User: The target is a cytotoxic translational repressor from a Pseudomonadota toxin-antitoxin stability system: MTWTVILTGRAYKQLKKLPTTIQDLADAAIHDLEAAGPKPMGWDVRKTGDDEYRLRLTYRYRMRYRVVGGQLQIEVFYLGHRKDAYR

The starting binder is a nanobody: QVQLVESGGGSVQAGGSLRLSCAASGNTDDIQMMGWFRQAPGKEREGVAALTVLFGSTYYADSVKGRFTVSLDNAKNTVYLQMNSLKPEDTALYYCAASLLLVTNAELEPEGYDYWGQGTQVTVSA

Folding the sequences together gives this model.
């Protein structure tokens, strides 16, 4: 059973601006979300709301996402620096 | 808005090859996925091949694996479909499509795509 992962337009634009090493981590995290859902092993994940999560890519970079539709679907809505993650 | 223009269709004998091109214009920086679809007379449109723009991951229908290759030239905003070892059952109208969303596990589903070209005909004779 696999999860469907969607990147919003905002998250995609953010991803394109990140350093290549961070883009590679984001790609790996997205694959792990597909396989395991919102709390994949091997990542530092914190639940930040009823259906919202924050995954640490590095000390400085975060991925934020939510479970949508009440099913096996995750929407990544933020990829960027930790200081801007909650604006 | 994104505009897609396909080219490269034509007629070929079984065993032959064709290369389709799809030039994208407009707001192309927002495209996350591009794909190729086809529709034969009396059949539903089906996914053939797709790729993710940033990471270059590729996806293929089982019926074309090993014969078709999808690729992207970012500098030209052009996606290609190299079709080798063509069979009569590959005869169809081929469409290029683009999505502004990355939707995993639905790369070959027509409903996941926002923009469509007019199509280019491929005819493979026995």
């Amino acid at each position: 059973m696999t999860w469907t992962v969607i990147l919003t337009g905002r998250a995609y634009k953010q991803l394109k601006k990140l350093p290549t090493t961070i883009q590679d981590l984001a790609d790996a995290a997205i694959h792990d979300l597909e396989a395991a859902g919102p709390k994949p092993m091997g990542w530092d994940v914190r639940k930040t709301g009823d259906d919202e999560y924050r995954l640490r890519l590095t000390y400085r970079y975060r991925m934020r996402y939510r479970v949508v539709g009440g099913q096996l679907q995750i929407e990544v809505f933020y990829l960027g620096h930790r200081k801007d993650a909650y604006r | 808005q994104v505009q897609l223009v396909e080219s490269g269709g034509g007629s070929v004998q079984a065993g032959g090859s064709l290369r389709l091109s799809c030039a994208a214009s407009g707001n192309t920086d927002d495209i996350q996925m591009m794909g190729w679809f086809r529709q034969a007379p009396g059949k539903e449109r089906e996914g053939v091949a797709a790729l993710t723009v940033l990471f270059g991951s590729t996806y293929y229908a089982d019926s074309v694996k090993g014969r078709f290759t999808v690729s992207l030239d970012n500098a030209k905003n052009t996606v290609y479909l190299q079709m080798n070892s063509l069979k009569p059952e590959d005869t169809a109208l081929y469409y290029c499509a683009a999505s502004l969303l990355l939707v995993t596990n639905a790369e070959l589903e027509p409903e996941g795509y926002d923009y469509w070209g007019q199509g280019t005909q491929v005819t493979v004779s026995a």

Where do they meet?

Model: The site spans the target's Thr4 to Leu7 strand, the adjoining loops, and helical residues including Tyr12, Lys13, Leu15, Lys16, Asp27 and Glu34. The nanobody's CDR3 pairs with the strand, while CDR1 and CDR2 mostly meet the helices. Numbering is sequential along each chain, with no antibody scheme. Every structure and verdict on binding here is computed, not measured.

User: The first step changes the binder's Asn105 to Thr, in CDR3. What happens?

Model: The score is about level, so the start remains the working design. Asn hydrogen-bonds to the target's Thr2 and Trp3 backbone. Thr instead rests against Thr2 and bonds to Thr4, apparently an even trade.

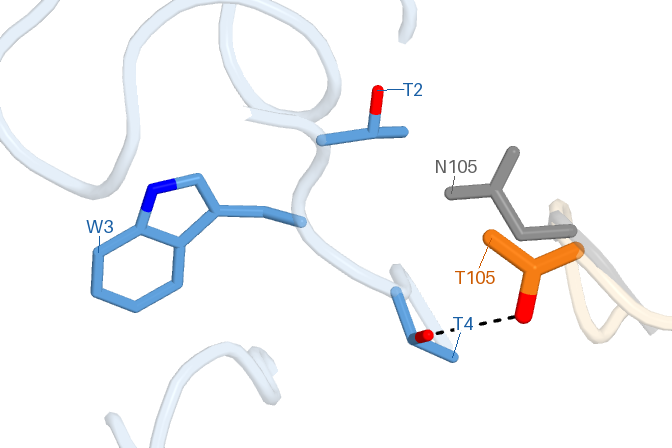
Asn105 to Thr near the target's Thr2, Trp3 and Thr4, with the old side chain gray, the new one orange and target residues blue. In every panel, a dashed line is a polar contact in that particular model; the text goes by what most predictions agree on, which may be fewer bonds.

User: And Asn105 to Trp?

Model: That is less likely to bind, by the model, and is dropped. The complex cannot be placed reliably, so no new contacts can be read. The large ring may not fit this polar spot.

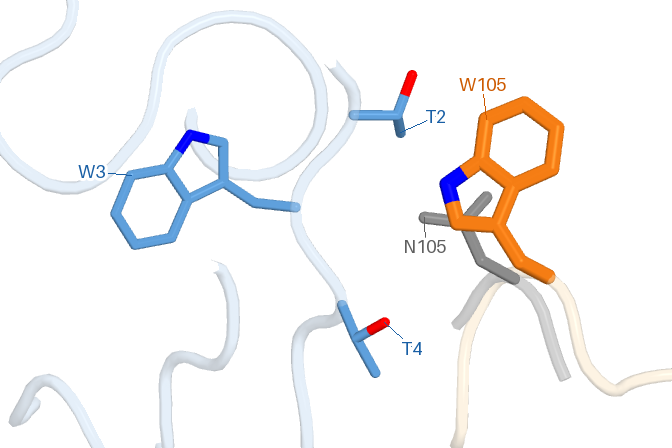
Asn105 to Trp beside the target's Thr2, Trp3 and Thr4.

User: What about Val53 to Thr in CDR2, with Thr104 to Pro in CDR3?

Model: The pair is inferior by the score and is set aside. Again no dependable arrangement emerges. Val53 only grazes the target's Tyr12, whereas Thr104 pairs backbones with its Val5. Proline lacks the amide hydrogen such pairing often needs, making it a suspect, but neither replacement is tested alone.

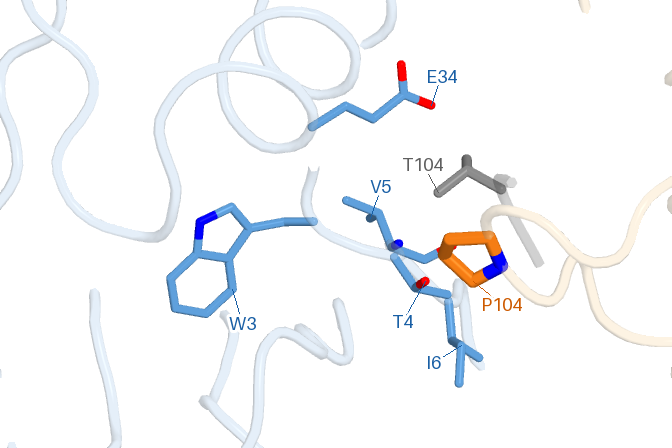
Thr104 to Pro, overlaid on the earlier design's pose, with the target's Trp3 to Ile6 and Glu34.

User: How does Ser57 to His, in CDR2, fare?

Model: By the model it is more likely to bind, and it becomes the working design. Ser makes no lasting contact, while His lies against the target's Asp27 and hydrogen-bonds to it. The longer side chain seems to bring a donor within reach of that carboxylate.

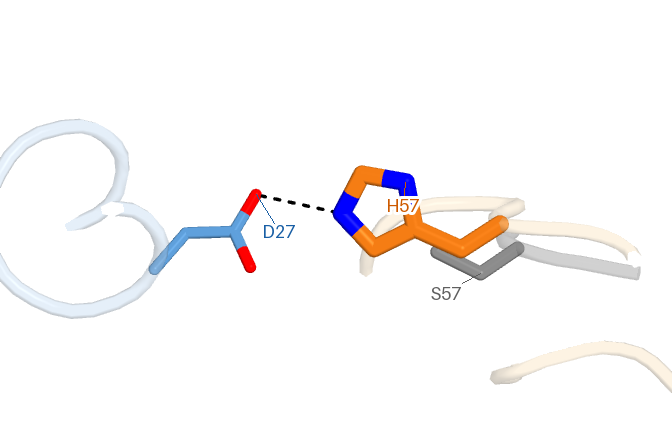
Ser57 to His with the target's Asp27.

User: Next is Gly112 to Val, in CDR3.

Model: This is superior by the score and is carried forward. Neither residue holds a steady target contact. Elsewhere, the binder's Asp30 regains its starting salt bridge to the target's Lys13, its Gln32 settles against the target's Leu7, and its Glu107 no longer sits near the like-charged target Glu34. Val may act indirectly, by restricting the loop's shape.

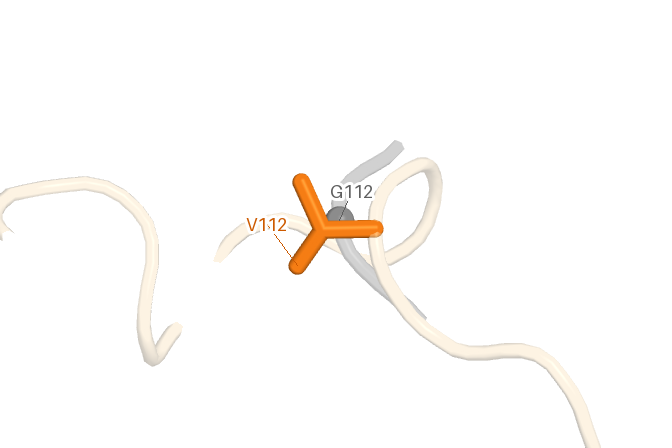
Gly112 to Val, with no target residue near enough to draw.

User: What does Leu102 to Ile do in CDR3?

Model: It makes the design far less likely to bind, by the model, so Leu stays. Leu102 pairs backbones with the target's Leu7 and packs against it. Ile loses both interactions and only brushes the site. Branching next to the backbone may disturb the pairing.

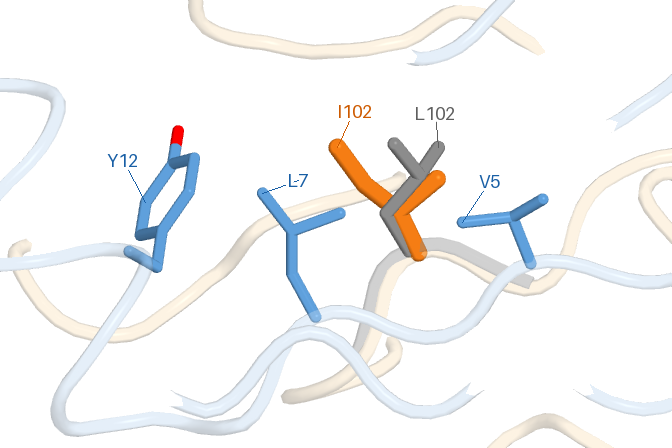
Leu102 to Ile among the target's Val5, Leu7 and Tyr12.

User: Suppose Asn105 to Thr returns, alongside its neighbor Ala106 to Lys.

Model: Together they are superior by the score, and both join the working design. Thr105 swaps Asn's hydrogen bonds to the target's Thr2, Trp3 and Glu34 for one to Thr4, still leaning on Glu34. Lys106 just skims Thr4, where Ala had no steady contact, and the binder's Leu101 now meets the target's Thr8. Thr alone was neutral in an earlier design, so Lys may contribute, but it is never tested separately.

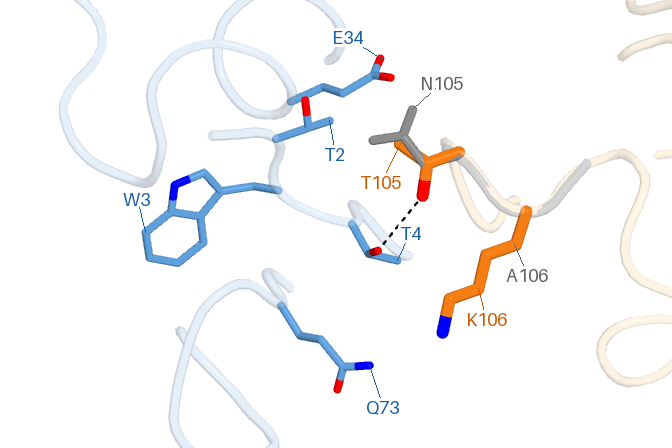
Asn105 to Thr and Ala106 to Lys near the target's Thr2, Trp3, Thr4, Glu34 and Gln73.

User: How about Leu102 to Phe?

Model: It is far inferior by the score and is discarded. Phe keeps both the backbone bond and the packing with the target's Leu7, although the binder's Leu101 leaves the target's Thr8. The contacts do not account for so large a drop.

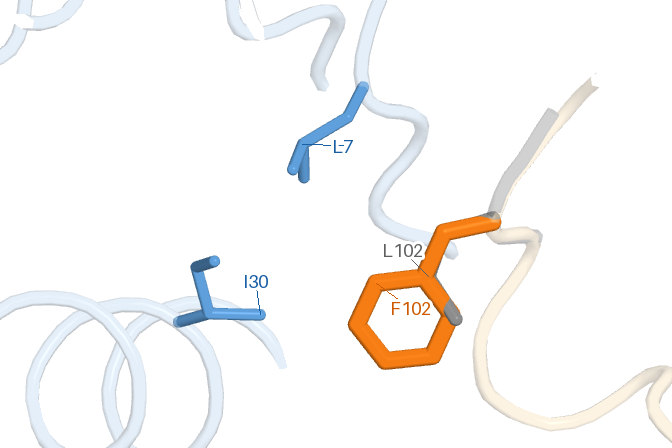
Leu102 to Phe with the target's Leu7 and Ile30.

User: And His57 to Tyr?

Model: The model finds it about as likely to bind, and His remains. Tyr also bonds to and lies against the target's Asp27, suggesting that either polar ring serves. It adds contact with the target's His31, while the binder's Phe55 and Thr104 lose packing on the target's Leu15 and Glu34, respectively.

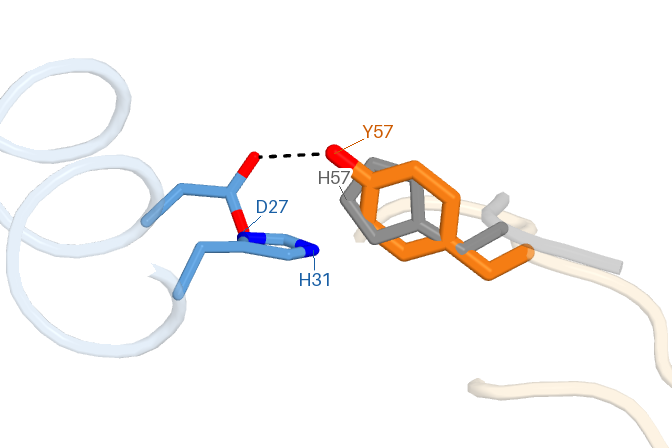
His57 to Tyr with the target's Asp27 and His31.

User: The next step combines Asp30 to Ile, in CDR1, with Thr104 to Gln.

Model: That variant is much less likely to bind, by the model, and is not kept. Ile cannot form Asp's salt bridge with the target's Lys13. Gln104 retains backbone pairing with the target's Val5 and reaches the target's Ile30, but loses Thr's second bond to Val5 and its packing on Glu34. Either replacement could be responsible.

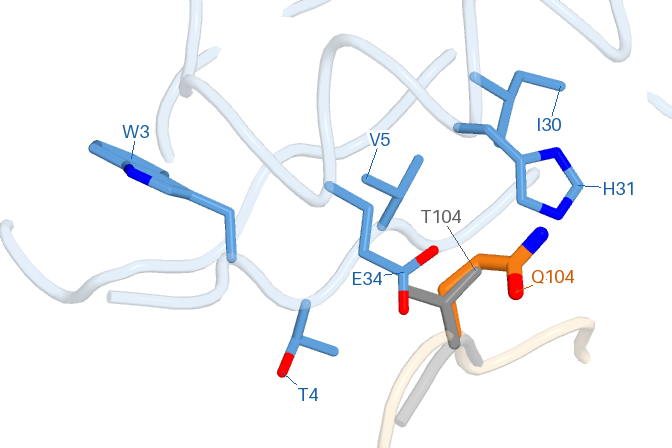
Thr104 to Gln with the target's Trp3, Thr4, Val5, Ile30, His31 and Glu34.

User: What of the binder's Ile31 to Val, also in CDR1?

Model: The score hardly moves, and Ile stays. Both residues hydrogen-bond to the target's Tyr12 through their own backbone, which probably explains why trimming the side chain matters little.

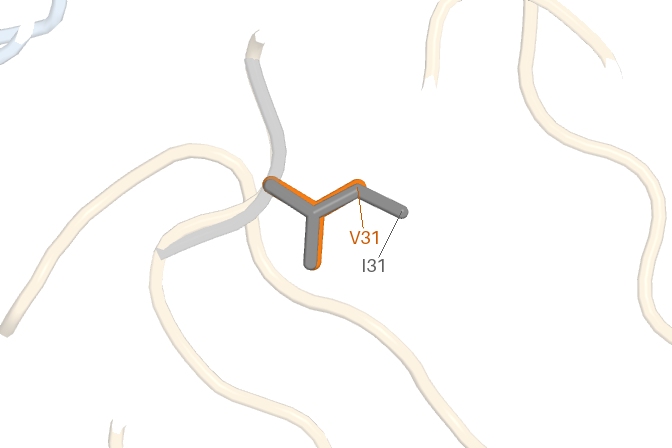
The binder's Ile31 to Val, with no target residue close enough to show.

User: And Thr104 to Ser?

Model: By the score it is inferior, so Thr is retained. Ser preserves the contacts with the target's Val5 and Glu34 and even adds a hydrogen bond to Glu34, so the contacts leave the loss unexplained. Thr's methyl group may improve the fit or favor a strand shape.

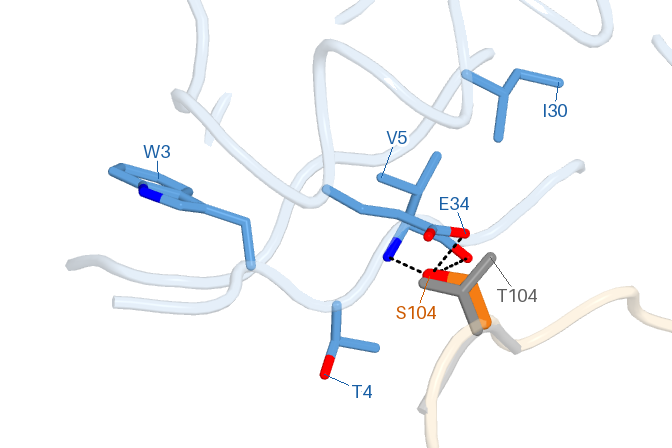
Thr104 to Ser with the target's Trp3, Thr4, Val5, Ile30 and Glu34.

User: What if Leu102 to Tyr accompanies Thr104 to Ser?

Model: The combination is less likely to bind, by the model, and is passed over. Tyr keeps Leu's contacts with the target's Leu7, and both new hydroxyls bond to its Glu34, while Ser stops packing on its Val5. Ser alone already costs something, so Tyr cannot be singled out.

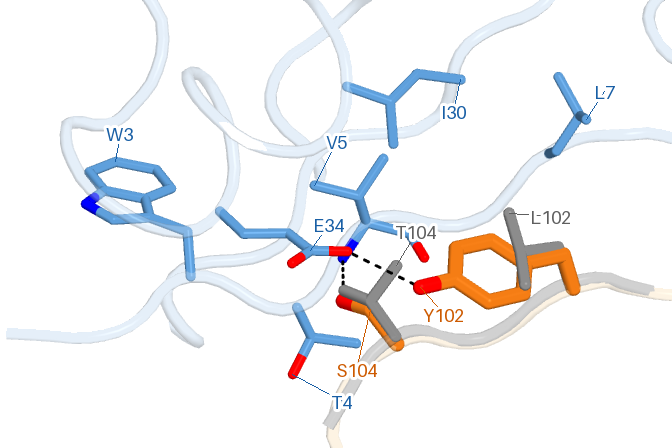
Leu102 to Tyr and Thr104 to Ser with the target's Trp3, Thr4, Val5, Leu7, Ile30 and Glu34.

User: And His57 to Arg with Thr104 to Ser?

Model: This pair is inferior by a wide margin on the score, and neither is kept. Arg turns the hydrogen bond with the target's Asp27 into a salt bridge and bonds to its His31, while Ser again bonds to its Glu34. However, the binder's Asp30 loses its salt bridge, and its Phe55 and Leu102 lose packing. The drop exceeds that of Ser alone, suggesting that Arg's length unsettles the wider interface.

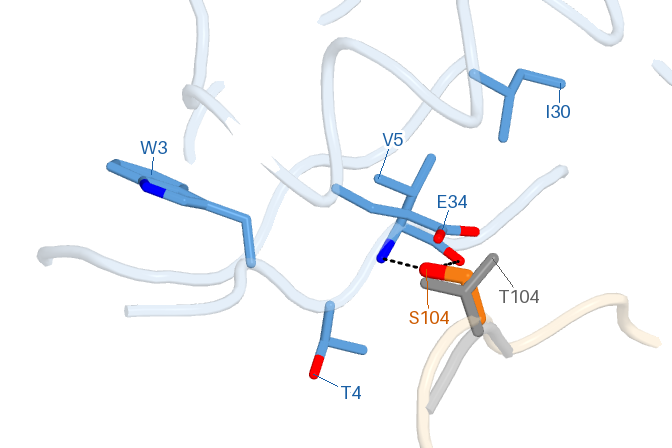
Thr104 to Ser in the Arg57 variant, with the target's Trp3, Thr4, Val5, Ile30 and Glu34.

User: How does Leu102 to Val compare?

Model: By the model, it is far less likely to bind, and Leu is kept. Like Ile, Val branches beside the backbone and loses both pairing and packing with the target's Leu7. Being hydrophobic seems insufficient here without the matching shape.

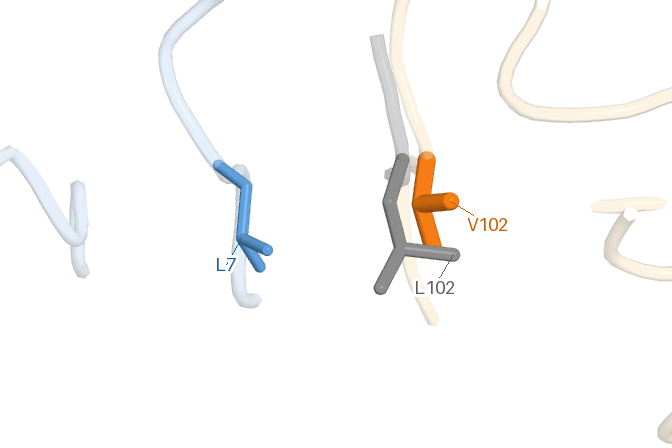
Leu102 to Val with the target's Leu7.

User: What about Leu101 to Gly, in CDR3, with Thr104 to Ser?

Model: The result is far inferior by the score and is dropped. Gly gives up Leu's contact with the target's Thr8, and the binder's Leu102 stops packing on the target's Leu7. Ser gains its bond to the target's Glu34 but loses packing on Val5. Since Ser alone costs less, Gly probably adds harm by removing bulk and loosening the loop.

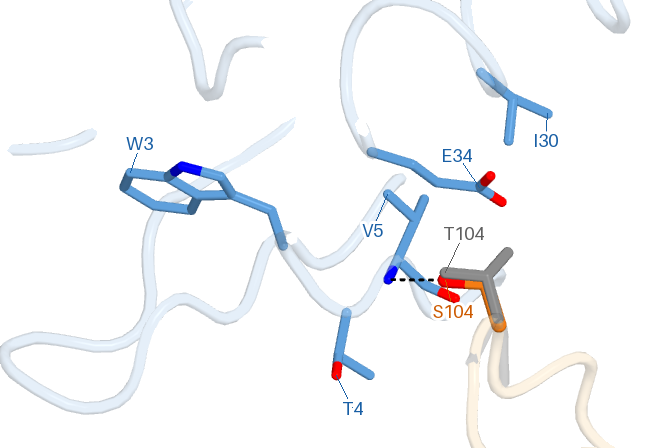
Thr104 to Ser in the Gly101 variant, with the target's Trp3, Thr4, Val5, Ile30 and Glu34.

User: And Thr105 to Gly?

Model: The score is essentially unchanged, and the working design keeps Thr. Gly loses the bond to the target's Thr4 and scarcely reaches its Glu34, while the binder's Leu54 and Leu101 gain packing. This side chain appears dispensable.

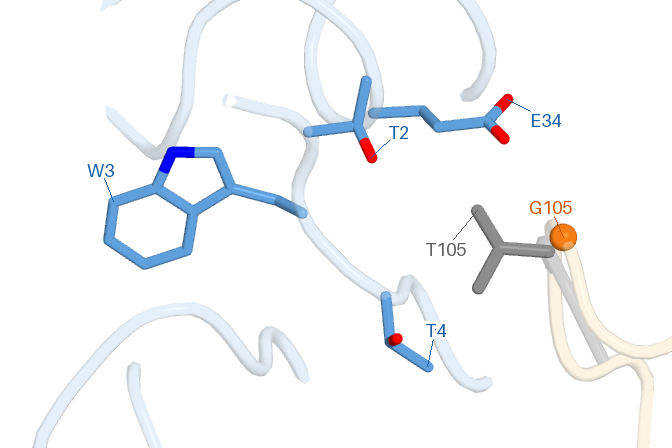
Thr105 to Gly near the target's Thr2, Trp3, Thr4 and Glu34.

User: Which design is best overall?

Model: The one carrying Ser57 to His, Asn105 to Thr, Ala106 to Lys and Gly112 to Val. It is far superior to the start by the score, and its interface is confidently predicted.

Its sequence is: QVQLVESGGGSVQAGGSLRLSCAASGNTDDIQMMGWFRQAPGKEREGVAALTVLFGHTYYADSVKGRFTVSLDNAKNTVYLQMNSLKPEDTALYYCAASLLLVTTKELEPEVYDYWGQGTQVTVSA

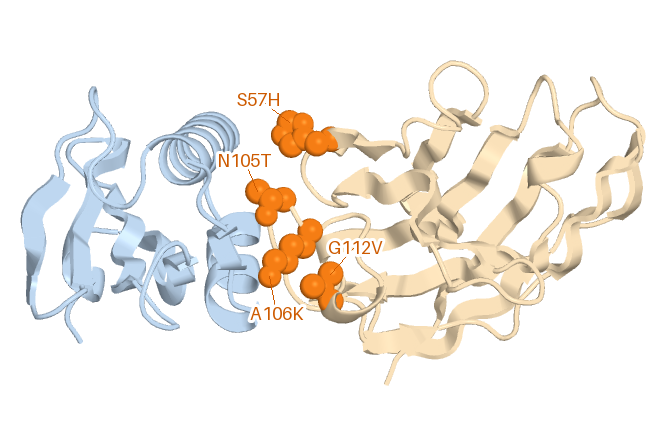
The whole final complex, with the target pale blue, the binder pale orange and side chains that differ from the start as orange spheres.

User: So what does this target want from a binder?

Model: The predictions favor a CDR3 that pairs with the target's Val5 and Leu7, using Thr at binder position 104 and Leu at 102, flanked by hydrophobic Leu101 and Val103. Against the helices, they favor His or Tyr at 57, facing the target's Asp27, and probably an acid at 30, facing its Lys13. The binder's Gln32, Leu54 and Phe55 also pack against the target but are never varied. Val112 seems to help indirectly, and Lys106 is favored together with Thr105. Position 105 otherwise tolerates small residues, and 31 accepts Ile or Val.

The predictions argue against Ile, Val or Phe at 102, Ser at 104 and Trp at 105. Evidence from paired replacements also cautions against Gly101, Arg57, and Pro or Gln at 104. An extra hydrogen bond or salt bridge is not enough in itself, and preserving the fit along the target's strand appears to matter more.